Shaping a minibinder against a DUF4359 protein

A glutamate sits midway along a strand of the target, a bacterial DUF4359 domain-containing protein, with charged, aromatic and aliphatic side chains of a 74-residue minibinder gathered around it. Every structure here is computed, and every binding outcome is inferred from those models rather than measured.

Target sequence: MNFIARFLVFLGLIGTCSFCDAADIPCAARAMDRAKQLLTFHSGPDDRMTIDKTVKQLPSMRNPEDRTQKFDVLEIWGYIYKGRYRMRFIYYNSPATSCLLMGEEILEYARP

Starting binder: QPPRYRRNIYFNGSASALGRRPPRRLTRRRLYRFLEILGYSSSRVRVLELRDDYAIVEIDGVLAIVYDRRPPRQ

That glutamate is target Glu105. The binder's first strand runs alongside it, pairing backbones with target Glu104 and Ile106. Ile37, on the binder's second helix, rests against target Pro64, Phe71 and Ile90, while the binder's tail reaches target Phe41. Each round makes changes to the current lead, initially the starting binder, and is judged against it.

After R7Y/R20G, how well does this binder bind? Probably less well than before. On the first strand, binder Arg7 forms a salt bridge with target Glu105. Tyrosine keeps only the contact with target Leu107, and binder Tyr40 also stops leaning on that glutamate. Loop position 20 has no lasting contact either way. The salt bridge may be worth the repulsion from nearby target Arg86.

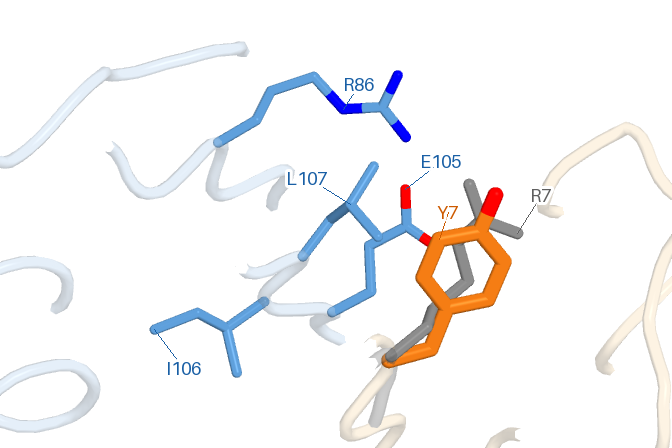
R7Y is shown with the old side chain gray, the new one orange, and target Arg86, Glu105, Ile106 and Leu107 blue. Only one of the repeated predictions is pictured each time, with dashes for its possible hydrogen bonds; the text counts only contacts that most of the models share.

Is binding diminished in the N12D/F34Y variant? No, it is predicted to be enhanced. In the loop after the first strand, binder Asp12 keeps the backbone pairing with target Met102, but loses asparagine's packing there and its hydrogen bond to the backbone of target Leu101. Helix position 34 holds no contact before or after, so the contacts leave the gain unexplained. Both changes enter the current lead.

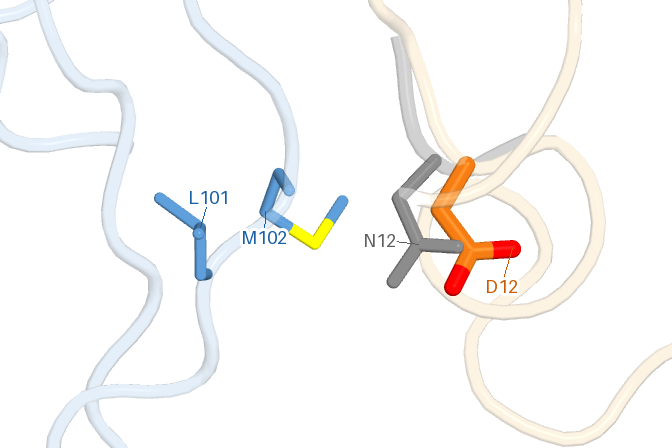
N12D is shown with target Leu101 and Met102.

Would you expect S16R/E36R to destabilise the complex? Yes, it is likely destabilised. Binder Ser16, in the first helix, grazes target Asn63 and Met102, whereas arginine finds no regular partner. Position 36, in the second helix, only brushes target Met61 with either charge. Binder Ala15 and Leu18 lose target Leu100 and Tyr92, respectively, which may outweigh gains that include a salt bridge from binder Arg20 to target Glu65.

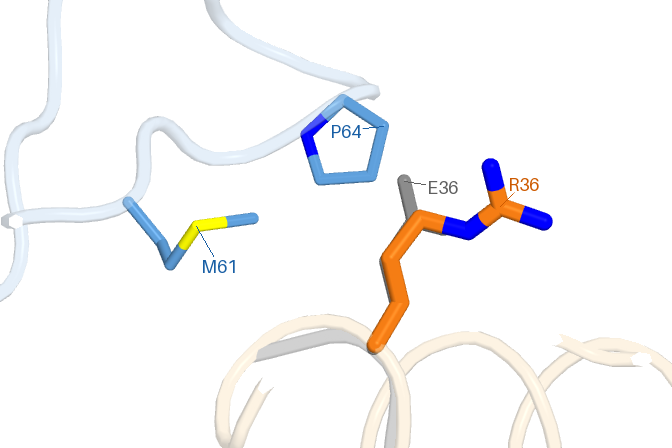
E36R is shown with target Met61 and Pro64.

Hypothetically, would N8T/S16R make binding worse or better? Much worse, the prediction says. On the first strand, binder Thr8 keeps asparagine's backbone hydrogen bond to target Ile106, while Arg16 gives up serine's faint contacts. Binder Ala15 and Leu18 again part from target Leu100 and Tyr92, suggesting a disturbance around the first helix.

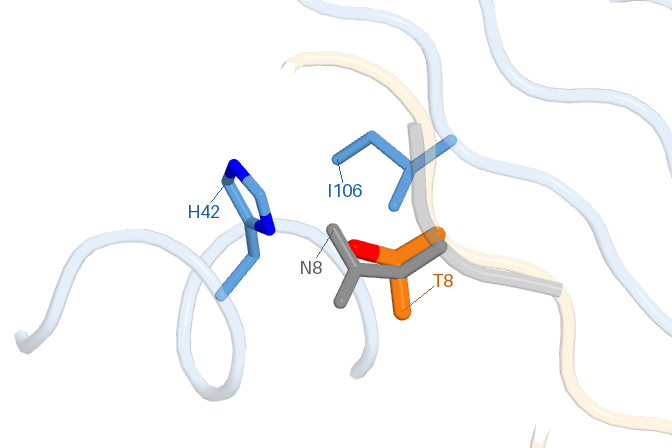
N8T is shown with target His42 and Ile106.

How would you characterise the impact of Y10N/I37A on the bound state? It is predicted to be greatly destabilised. Binder Asn10 retains tyrosine's strand contacts with target Glu104 and adds a hydrogen bond. But binder Ala37 touches target Pro64 instead of Phe71 and Ile90, and binder Arg33 loses its salt bridge to target Glu65, though binder Arg30 gains one. Alanine is plausibly too short for this hydrophobic patch.

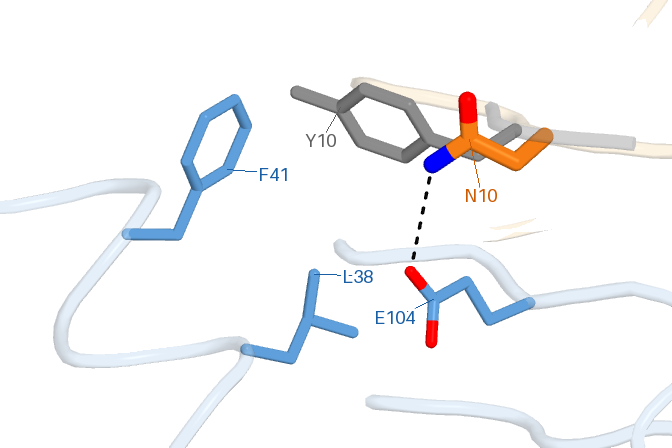
Y10N is shown with target Leu38, Phe41 and Glu104.

After E36R/P71R, how well does the binder bind? Probably far less well. Binder position 36 goes from skimming target Met61 to resting on Pro64. In the tail, binder Pro71 lies against target Leu101 and Glu104, but arginine holds neither, and binder Pro72 loses target Phe41. Removing a rigid proline may loosen the tail.

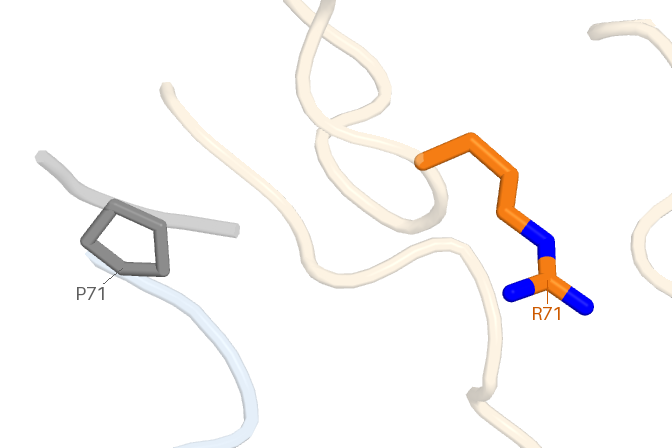
P71R is shown with the old binder laid onto the new pose and no target residue close enough to draw.

Is binding diminished in the I9R/E36W variant? Yes, it is predicted to fall sharply. In the current lead, binder Ile9 lies against target Glu105 from the first strand, and binder Glu36 grazes target Met61. The variant cannot be placed reliably on the target, so there are no new contacts to explain the result.

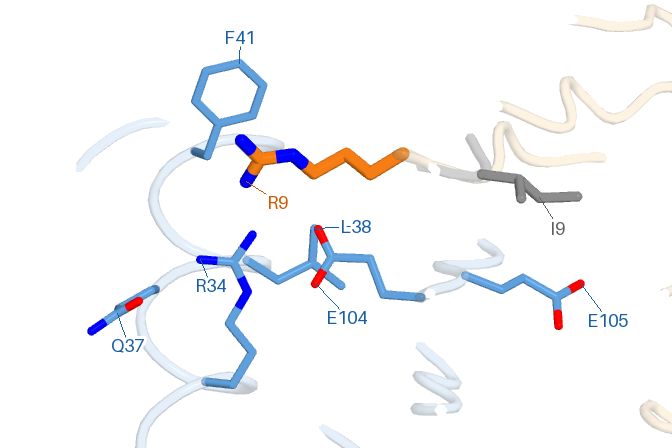
I9R is shown with target Arg34, Gln37, Leu38, Phe41, Glu104 and Glu105.

Would you expect I37E/P72L to destabilise the complex? Yes, probably severely. Beforehand, binder Ile37 covers target Phe71 and Ile90, while binder Pro72 touches target Phe41 and hydrogen-bonds through its backbone to target Arg34. The variant's modelled position is too uncertain to interpret. Burying a charge in the hydrophobic patch could be costly, though the tail change may also contribute.

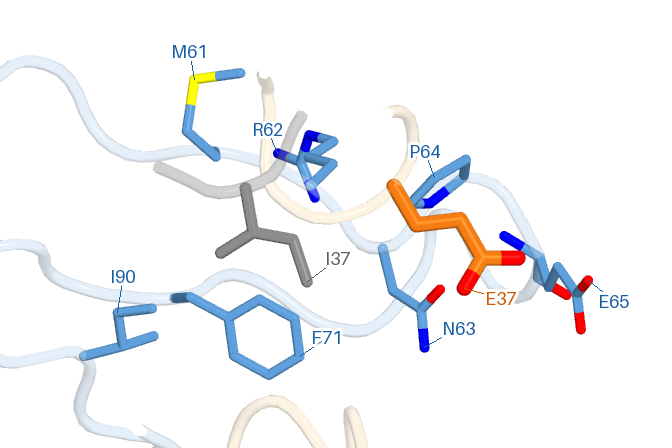
I37E is shown with the variant laid onto the earlier design's pose, near target Met61, Arg62, Asn63, Pro64, Glu65, Phe71 and Ile90.

Would N8T/D12N make this binder worse or better? Worse, by prediction. Both positions keep their backbone hydrogen bonds, to target Ile106 and Met102 respectively, and binder Asn12 regains packing against that methionine. These contacts do not explain the decline. It fits a preference for aspartate at position 12, although neither round involving that position separates it from its companion change.

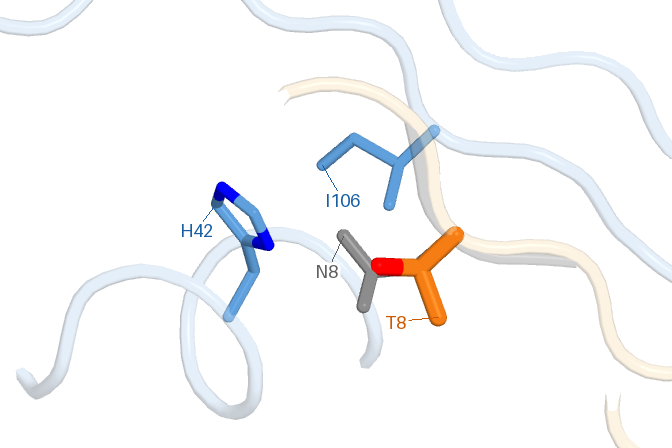
N8T is shown with target His42 and Ile106.

How would you characterise the impact of N8T/Y10N on the bound state? It is predicted to be stabilised. With the backbone pairing intact, binder Thr8 now touches target Phe41 and hydrogen-bonds to target His42, while binder Asn10 adds a hydrogen bond to target Glu104. Binder Tyr67 also reaches target Phe41, as binder Pro71 leaves Glu104 of the target. Compact polar side chains seem to suit this face of the strand. Each change has appeared in a losing pair, which shows how a companion can obscure a change's worth. Both join the current lead.

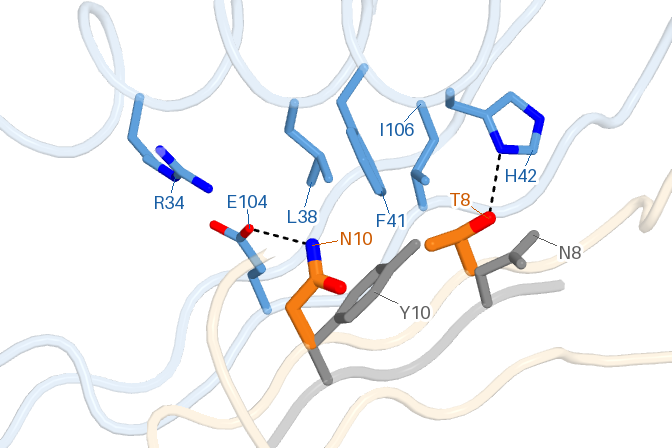
Y10N and N8T are shown with target Arg34, Leu38, Phe41, His42, Glu104 and Ile106.

After S16R/I37A, how well does the binder bind? Probably much less well. Binder Ala37 keeps target Pro64 but loses Phe71 and Ile90, again suggesting that the patch needs bulk. Binder position 16 trades a light touch on target Met102 for packing against Leu100. The binder shifts, and its Phe11 comes away from target Met102 and Gly103.

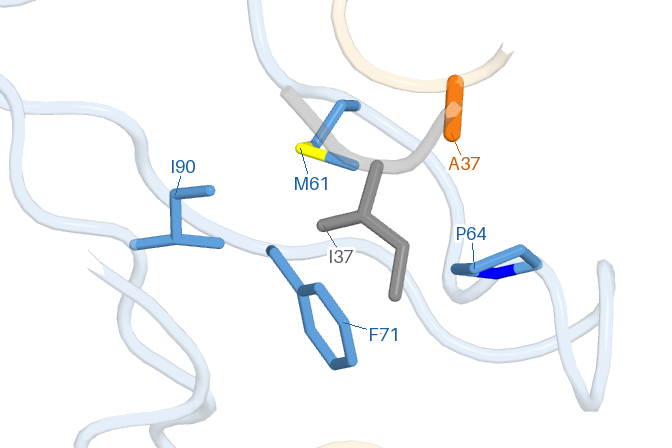
I37A is shown with target Met61, Pro64, Phe71 and Ile90.

Is binding diminished in the S16R/D68L variant? Yes, greatly, according to the prediction. Binder Arg16 lacks serine's glancing contact with target Met102, and binder Phe11 loses that methionine too. Position 68, on the binder's fourth strand, has no lasting contact as either residue. These modest differences do not fully explain so large a drop.

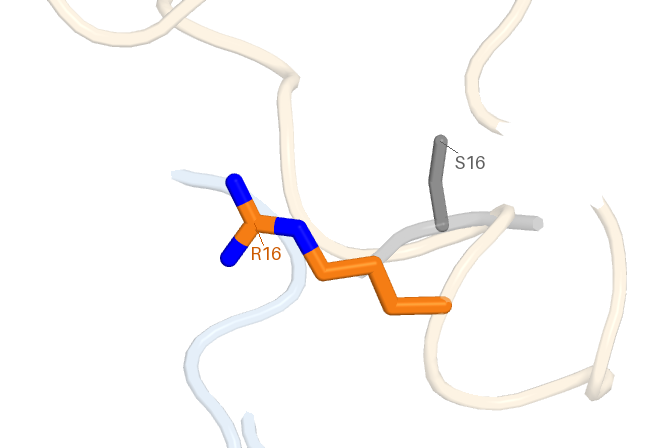
S16R is shown with the old binder laid onto the new pose and no target residue near enough to draw.

Would you expect S16R/S41P to destabilise the complex? Yes, that is likely. Binder Arg16 again loses the faint touch on target Met102, and loop position 41 remains without a steady partner. Binder Ala17 gains target Gln69, Tyr92 and Met102, but binder Ala15, Leu18 and Leu38 lose target Leu100, Tyr92 and Glu105, respectively. The rearrangement appears to be a poor trade.

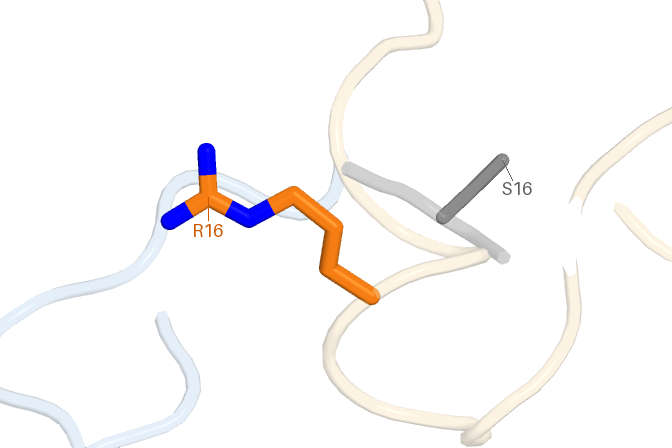
S16R is shown with the old binder overlaid on the new pose, without any target residue in drawing range.

Hypothetically, would F11M/E36D make binding worse or better? Much worse, as modelled. Binder Phe11, on the first strand, covers target Met102 and Gly103, while methionine keeps only the glycine. Binder Asp36, shorter than glutamate, merely skims target Pro64 and Met61, and binder Leu18 also loses target Met102. Thinner packing at either site could be responsible.

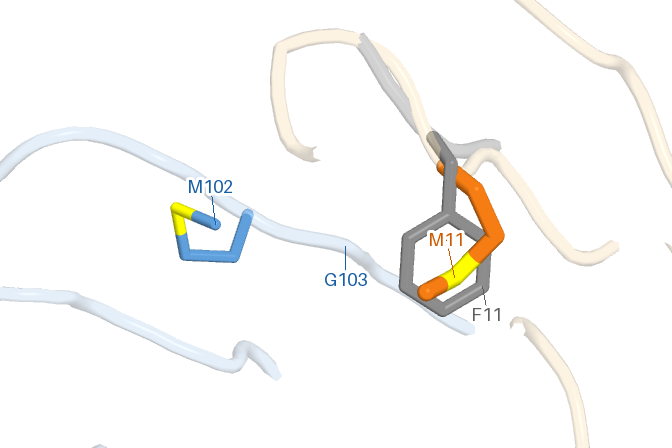
F11M is shown with target Met102 and Gly103.

What is the impact of R20M/P71K on the bound state? It is predicted to be destabilised. In a binder loop, Met20 settles against target Glu65, which arginine only grazes. Tail position 71 now has no regular contact as proline or lysine. The contacts offer little explanation, though losing a positive charge near the glutamate or stiffness in the tail might matter.

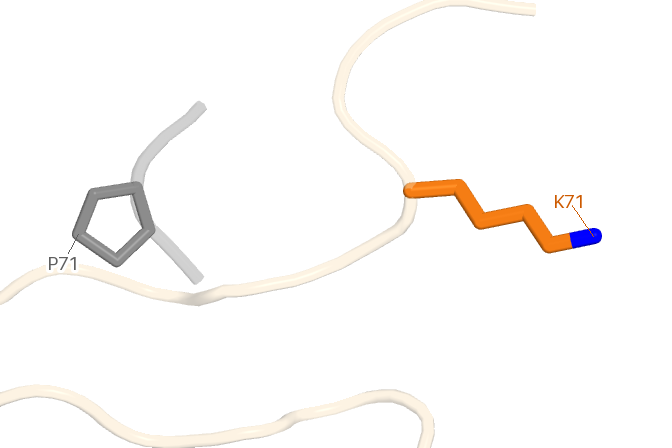
P71K is shown with the old binder laid onto the new pose and no target residue close enough to draw.

After R6V/D12I, how well does the binder bind? Probably far less well. These loop positions flank the first strand, and both keep their backbone pairing. Binder Val6 swaps arginine's additional hydrogen bond to the backbone of target Glu108 for packing, and binder Ile12 gains target Leu101 and Glu104. However, the binder shifts and its Phe11 loses target Met102 and Gly103. Polar residues at the ends may help keep the strand seated.

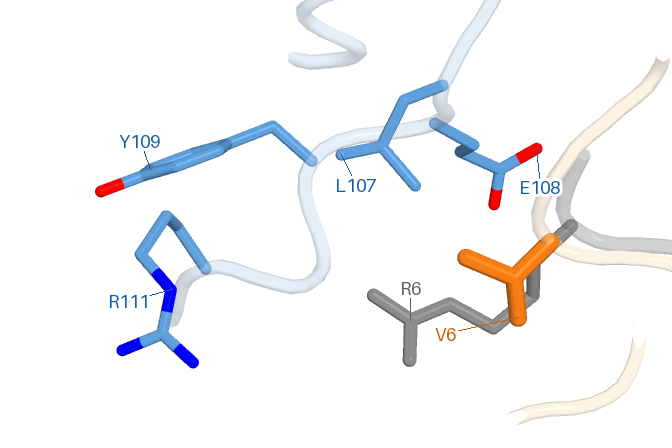
R6V is shown with target Leu107, Glu108, Tyr109 and Arg111.

Is binding diminished in the R4S/R6L variant? Yes, a large loss is predicted. In the current lead's opening loop, Arg4 has no steady partner, while Arg6 hydrogen-bonds to the backbone of target Glu108. Leucine's side chain cannot donate such a bond, but with no trustworthy placement for the variant, that explanation remains tentative.

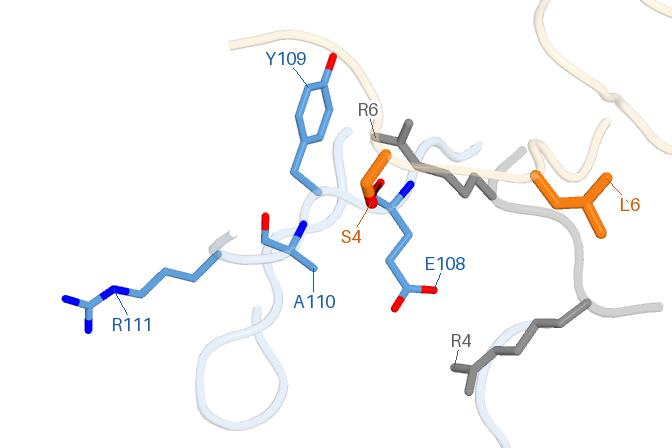
R6L and R4S are shown with target Glu108, Tyr109, Ala110 and Arg111.

Would you expect F11A/V62T to destabilise the complex? Yes, probably by a wide margin. Binder Ala11 touches target Leu101 instead of Met102 and Gly103, and binder Asp12 loses its backbone bond to that methionine. Position 62, on the binder's fourth strand, holds no contact either way. Glycine leaves room for a broad ring, which alanine and methionine may both replace poorly.

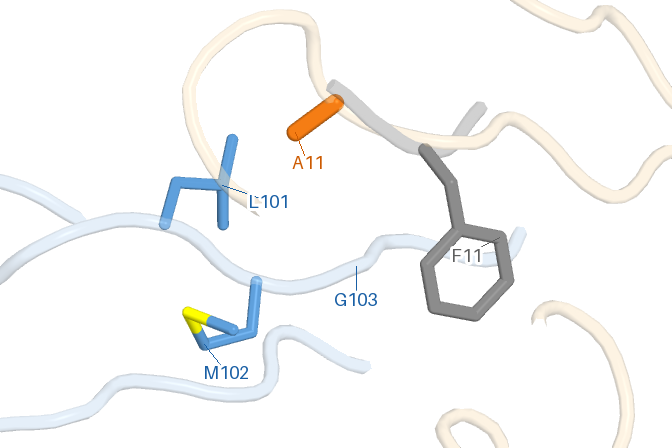
F11A is shown with target Leu101, Met102 and Gly103.

Would R4L/R7F make this binder worse or better? Much worse, the prediction says. Binder Phe7 loses the salt bridge to target Glu105 and pairs with target Ile106. The previously unengaged binder position 4 now pairs with target Glu108, while binder Arg6 loses that pairing and binder Thr8 leaves target Phe41 and His42. The binder moves, its strand apparently slipping out of register, so the salt bridge may help align it.

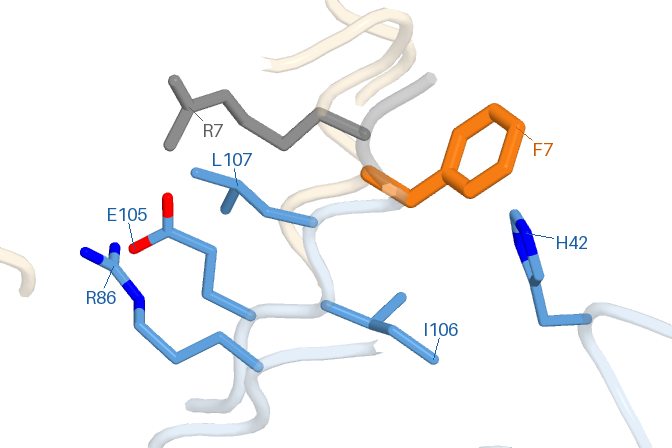
R7F is shown with target His42, Arg86, Glu105, Ile106 and Leu107.

Which design comes out best overall? It is the one carrying N8T/Y10N/N12D/F34Y, which is predicted to bind far better than the starting binder and has a confidently modelled interface.

Final binder: QPPRYRRTINFDGSASALGRRPPRRLTRRRLYRYLEILGYSSSRVRVLELRDDYAIVEIDGVLAIVYDRRPPRQ

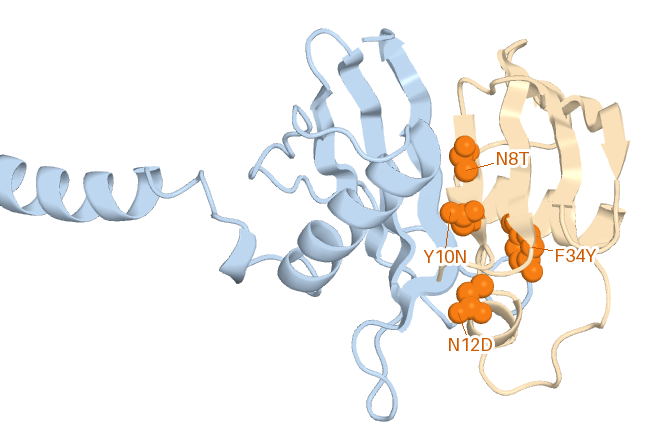
The whole final complex is shown with the target pale blue, the binder pale orange, and the side chains that differ from the start as orange spheres.

What does this target want from a binder? The predictions favour a strand and flanking loops paired with the target backbone from Met102 to Glu108. Along it, they favour arginine at binder position 6 to hydrogen-bond with target Glu108, and at 7 to form a salt bridge with target Glu105. They also favour the compact polar pair of binder Thr8 and Asn10 facing target Phe41, His42 and Glu104, and binder Phe11 over target Met102 and Gly103. Binder Asp12 and Tyr34 are favoured together, for reasons the contacts do not reveal.

Beside the strand, the favoured design keeps a bulky hydrophobic residue, binder Ile37, on target Pro64, Phe71 and Ile90. Binder Ile9, Leu38 and Tyr40 surround target Glu105, and binder Ala15 and Leu18 cover target Leu100, Tyr92 and Met102.

Because the changes come in pairs, each single-position preference is an inference. With that limit, the predictions favour avoiding hydrophobic replacements at binder position 6, aromatics at 7, smaller or more flexible residues at 11, arginine at 16, alanine or glutamate at 37, and positive charges in place of the tail's Pro71.